A phenylalanine in a largely hydrophobic loop is the landmark of this site on a DUF1836 domain-containing protein from Bacillaceae. The binder is a three-helix miniprotein of 66 residues. Every structure here is computed, and every change in binding is a prediction rather than a measurement.

Target sequence, which may be one domain of the protein: MNPKLANLNPKALEYFKKELNQIKDMNLSNLFYNALAVAPQSFHDDKETQKIVKSAFYILKGILEARKVEGPVMDAMLGTVLLCDIMINELDDNMKDLHTVAVRKYLEDKRVDKDVQQQFWQNIMRGIESHEGPNGASPLLDSKPGTAEAEITYAFMIARMKFINLDWEVINNEAGNKE

Starting binder: MESELERLARAMVRDPEVADRFEEEFKRRFRSFLAGEDSPDELAAYVSFFRDLDRLAEKLERERRR

In silico complex, binder last:
Amino acid sequence: MNPKLANLNPKALEYFKKELNQIKDMNLSNLFYNALAVAPQSFHDDKETQKIVKSAFYILKGILEARKVEGPVMDAMLGTVLLCDIMINELDDNMKDLHTVAVRKYLEDKRVDKDVQQQFWQNIMRGIESHEGPNGASPLLDSKPGTAEAEITYAFMIARMKFINLDWEVINNEAGNKE
Amino acid sequence: MESELERLARAMVRDPEVADRFEEEFKRRFRSFLAGEDSPDELAAYVSFFRDLDRLAEKLERERRR
């Protein structure tokens, strides 16, 4: 058993159980489980952020299915969404835009990356670090159109809209989502 | 002179029916993409447009409530 799992709050992961079960690659599923399990308590207590993350997950799933993405690439992108905002409450208000960059150091300090293929780890971290897109801390962090991380950006842009508030369960059903 | 985007965002803040129409238009565009009728480039363009509109409406709402 991974020693980090021995310190986990089992109820902290219940909120994303359905989402984690959709990640079929076992190594990636274990990675995202371990990362969520060590995520700060401030994330686990933030139900509004968790709602946004869950919405972004299903929006991205719809985008990826429309693009016919499958296999470990799809698993990696969907799981990346679950980790994007874990540090959102850990920085002072004047540094809050840097929350996306803080994720890599936090998870590496917890050794979440220890048994992960390096290419998947780098791609996941790039997706997290760029997911705020044009609203991020720097234009250098912005995702480039046509990349995988841009799709994660679009999912979060949609999920964070306030005046255009969508019921993604209804939208998925109307589009005939065949998962 | 007020930009077109500013005019639309102000209308959204002041009239819930306008906001509902933009929400329904966005849903229609997104469903079209999921059905394979739009390209990824079209997705990027309308997400950017509606996100900019939504952010400006949020800004205008905060200013009005001060």

The phenylalanine is target F163, in the loop from M161 to D167, and all three binder helices touch it or its neighbours. Beside the loop lie helical stretches of the target carrying I63 and A66, Y154 to I158, and I171. Each trial makes one or more swaps in the reference, the best design so far, which at first is the starting binder.

Trial 1 is S48H, and with it the binder is expected to bind more tightly. The serine, on binder helix 3, has no steady contact with the target, whereas histidine packs against target Y154 and M157. Its ring probably reaches aromatic and sulfur-containing side chains that serine is too short to meet. H48 joins the reference.

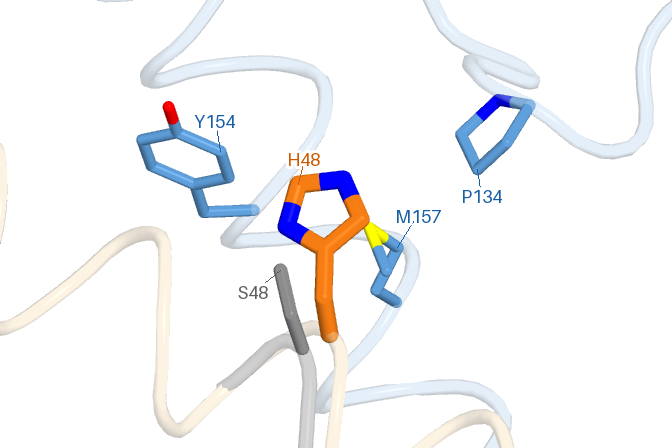
S48H beside target Y154 and M157, with the old side chain gray, the new one orange and target residues blue. Each close-up shows one of several predicted models, with close polar atoms joined by dashes; the text goes by what most predictions agree on, which may be fewer bonds.

Trial 2, E23D+D54F, brings a large predicted drop in affinity. On helix 3, binder D54 hydrogen-bonds to the backbone of target K162, F163 and I164; phenylalanine still lies against the loop but makes none of these bonds. On helix 2, the shorter D23 keeps target I164 but loses the glutamate's bond to the N165 backbone. Either loss could matter, and both swaps are dropped.

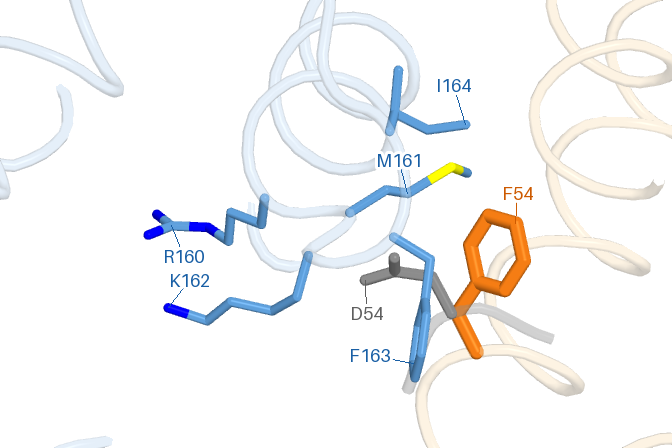
D54F and the target stretch from R160 to I164.

In trial 3, applying E23W+V47A to the reference strongly disfavors predicted binding. The variant has no reliable pose, so its new contacts are unknown. Binder V47, on helix 3, normally sits against target Y154, M157 and I158. Alanine may leave a hollow there, or tryptophan may crowd the loop. The reference stays.

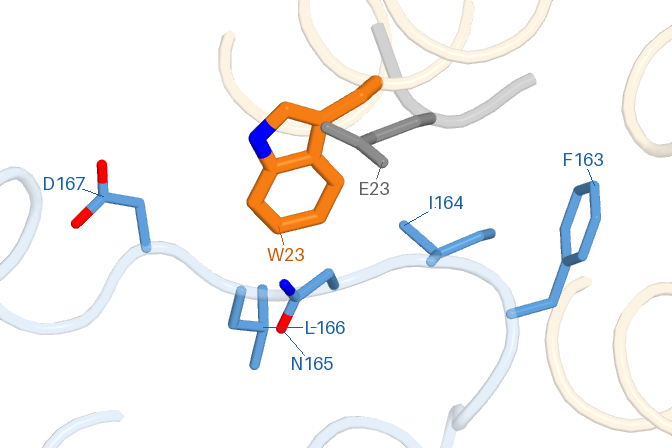
E23W and target F163 through D167.

Trial 4 tests E23L+R51Q, and versus the reference this variant is probably a much weaker binder. L23 touches target I164 and L166 but cannot hydrogen-bond to N165. On helix 3, Q51 rests on target M157 as the arginine does, while binder V13 and F26 each lose a loop contact. The blame cannot be divided, and neither swap is kept.

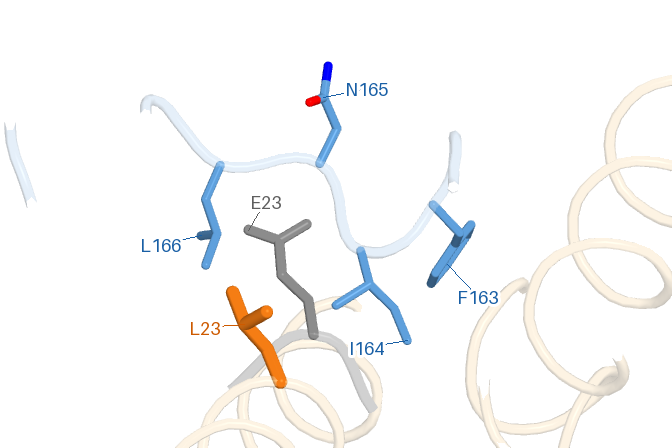
E23L near target I164, N165 and L166.

With R51M alone, in trial 5, the binder is expected to bind far less tightly. Methionine keeps the contact with target M157. Elsewhere, binder R55 gains a hydrogen bond to target N135, while binder E23 and F33 lose packing on N165 and A66. These small shifts do not explain so large a loss, but a flexible hydrophobic chain is apparently not enough here. R51 is retained.

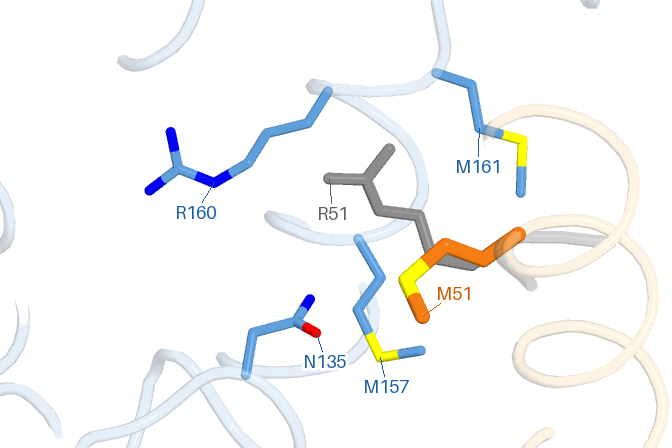
R51M with target N135, M157, R160 and M161.

For trial 6, V13L+F26Q, computed affinity falls steeply. No dependable pose emerges. In the reference, V13 on helix 1 touches target F163, and F26 on helix 2 nestles among target I158, M161, I164 and L166. A polar amide is a poor match for that oily cluster, which makes F26Q the likelier culprit, though it is not tested alone. The pair is discarded.

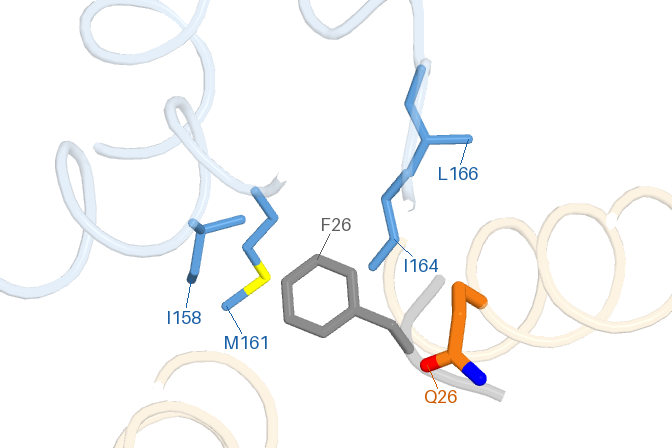
F26Q among target I158, M161, I164 and L166.

Trial 7 applies E23S+R51I, which weighs heavily against binding in the model. Serine preserves the hydrogen bond to the target N165 backbone, and isoleucine touches M161 as well as M157. However, binder L43 loses target I63 and binder V47 loses M157. Helix 3 may be seated less well, although neither swap can be singled out. The reference is unchanged.

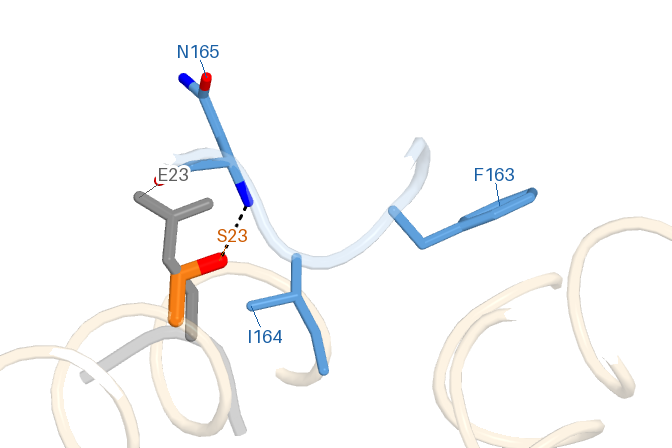
E23S beside target F163, I164 and N165.

The R51Y variant of trial 8 is probably a stronger binder than the reference. Tyrosine packs on target M157, and nearby binder R55 gains a hydrogen bond to the backbone of target R160. Every residue tried at position 51 touches M157, so that contact alone cannot explain the gain. A flat ring with a polar tip may simply fit this surface better. Y51 is carried forward alongside H48.

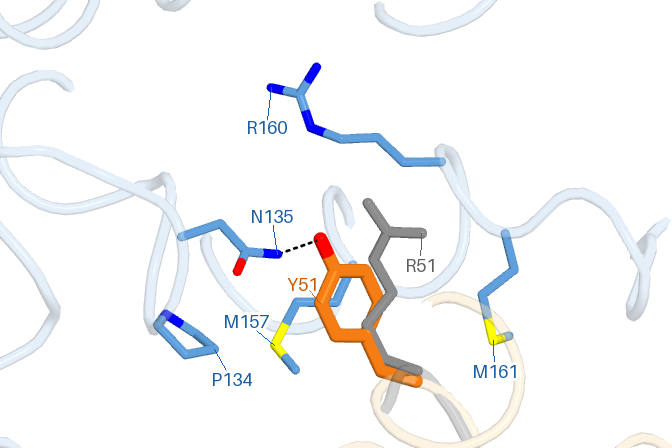
R51Y with target N135, M157, R160 and M161.

With V47F, in trial 9, the binder is expected to bind much less tightly. The ring keeps target Y154 and I158 but loses M157. Binder L43 comes off target I63, and binder F33 and L34 shift their contacts around G62 to R67. This spreading rearrangement suggests that phenylalanine is too bulky for the space valine fills. V47 stays.

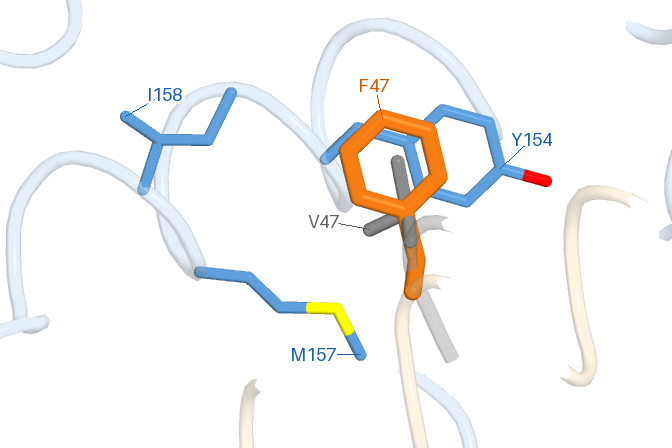
V47F against target Y154, M157 and I158.

Trial 10, L34Y, sends predicted affinity sharply down. On helix 2, the leucine lies against target G62, and tyrosine extends the contact to I63 and I171. Its neighbour, binder F33, loses target A66 and R67, and the bond from binder R55 to R160 disappears. The larger ring seems to gain its contacts by displacing others, and it is not adopted.

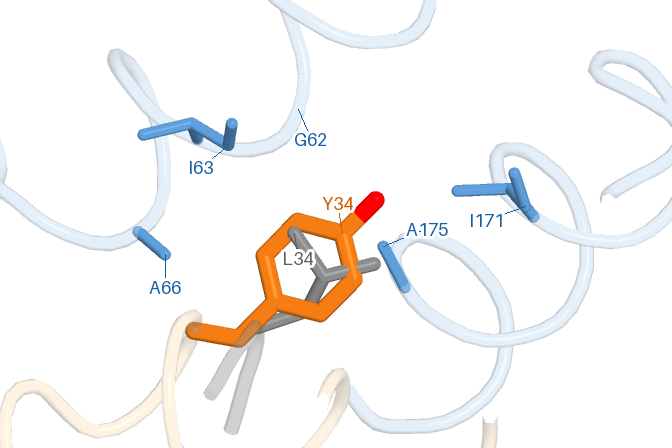
L34Y near target G62, I63 and I171.

Applied to the reference in trial 11, R55N is computed to be about neutral for binding. On helix 3, the arginine hydrogen-bonds to the backbone of target R160, while asparagine makes no lasting contact. That bond therefore seems to be worth little, perhaps because water can replace it, and is unlikely to account for the benefit of Y51. The reference keeps R55.

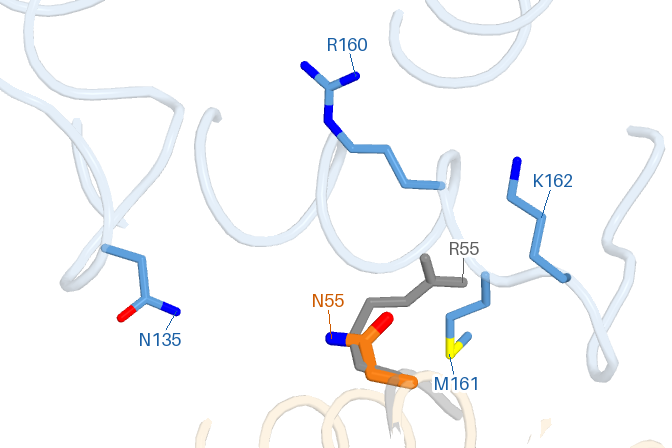
R55N with target N135, R160, M161 and K162.

Trial 12 makes D54L, and this variant is probably far weaker than the reference. Its pose is too uncertain to read contacts from. Leucine is close to aspartate in size, but its side chain cannot hydrogen-bond to the backbone of target K162, F163 and I164. Together with the D54F pair, this single swap suggests that the loop needs a polar partner despite its hydrophobic side chains. D54 remains.

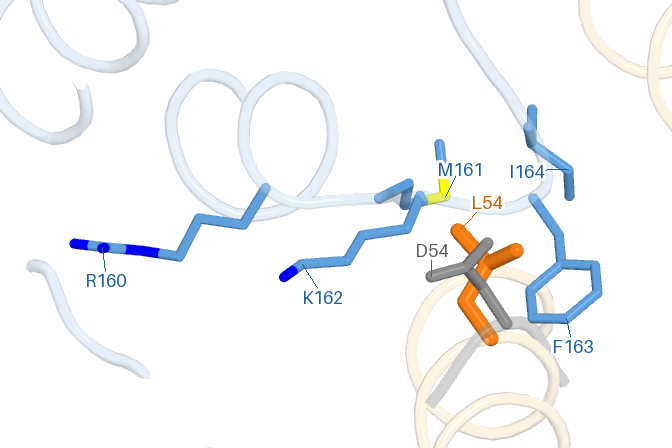
D54L, laid onto the earlier design's pose, beside target R160 through I164.

With F33Y, in trial 13, the binder is expected to bind about as tightly as before. Both rings, on helix 2, lie against target I63, A66 and R67. The added hydroxyl finds no new partner and appears to be tolerated without contributing. The reference retains F33.

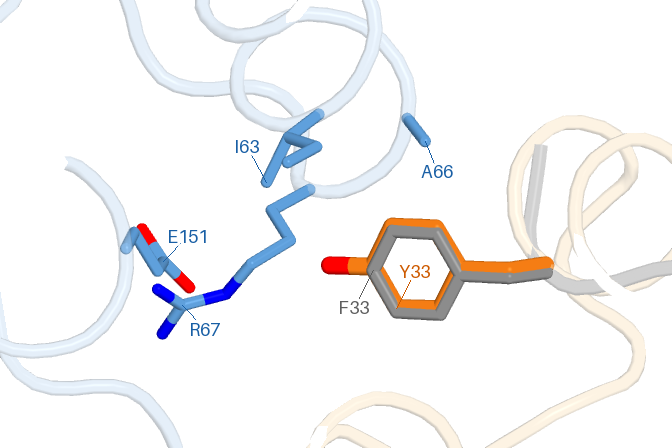
F33Y against target I63, A66 and R67.

In trial 14, E23R+K27N moves predicted affinity up. R23 still packs on target I164 and N165, though without the glutamate's backbone bond. One turn along helix 2, K27 only grazes the target, whereas N27 hydrogen-bonds to the backbone of N165 and D167 and packs on L166 and D167. Binder M12 and F22 also gain target I164, and binder R31 gains V170. A short amide that can both donate and accept hydrogen bonds suits exposed backbone, but the credit belongs to the pair. Both swaps enter the reference.

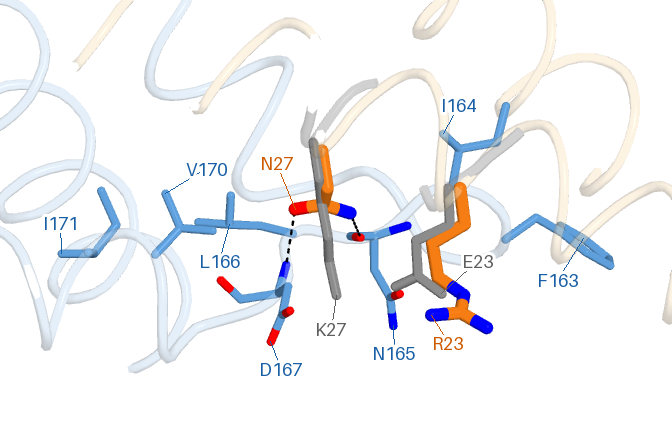
E23R+K27N along target F163 through D167, with V170 and I171 nearby.

Trial 15 applies F30M, which leaves modelled binding essentially unchanged. The phenylalanine, on helix 2, touches target I63, I158, L166 and I171, and methionine keeps only I158 and L166. Binder R23 gains a salt bridge to target D167, which may offset the lost packing. F30 is kept.

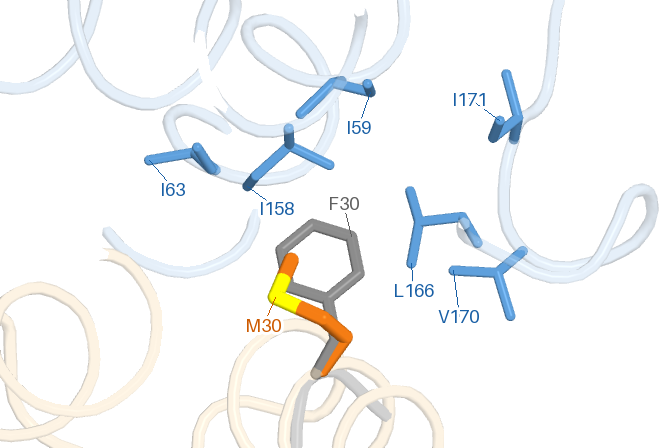
F30M among target I63, I158, L166 and I171.

The best design overall carries E23R+K27N+S48H+R51Y. It is predicted to bind far better than the starting binder, and its modelled interface is a confident one.

Final binder: MESELERLARAMVRDPEVADRFREEFNRRFRSFLAGEDSPDELAAYVHFFYDLDRLAEKLERERRR

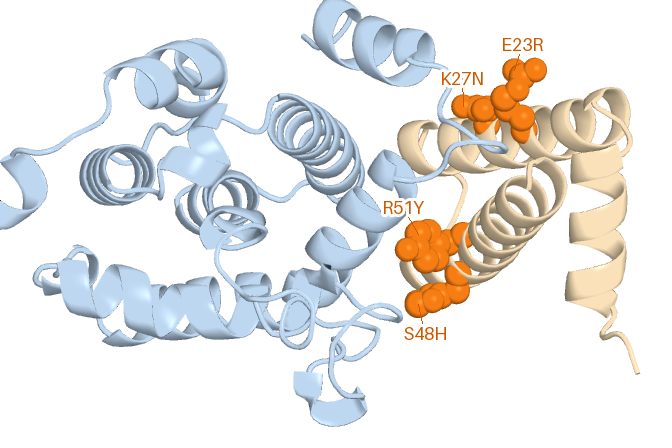
The final complex, with the target pale blue, the binder pale orange and the side chains that differ from the start as orange spheres.

For this target, the predictions favor a binder that hydrogen-bonds to the loop backbone while covering the hydrophobic side chains around it. That means aspartate at binder position 54, facing target K162 to I164, and asparagine at 27, facing N165 and D167, with arginine at 23 as its tested companion. The hydrophobic contact runs through binder F26 and F30, with compact valine at 47 and leucine at 34, although the evidence for F26 comes only from a paired swap. Near target M157, the predictions favor rings: histidine at 48 and tyrosine at 51.

There is latitude for methionine at binder position 30, tyrosine at 33 and asparagine at 55. The changes to avoid are a hydrophobic residue at 54, bulky aromatics at 34 or 47, and methionine at 51. Extra contacts at a swapped position are no guarantee of better predicted binding, particularly when neighbouring residues lose theirs.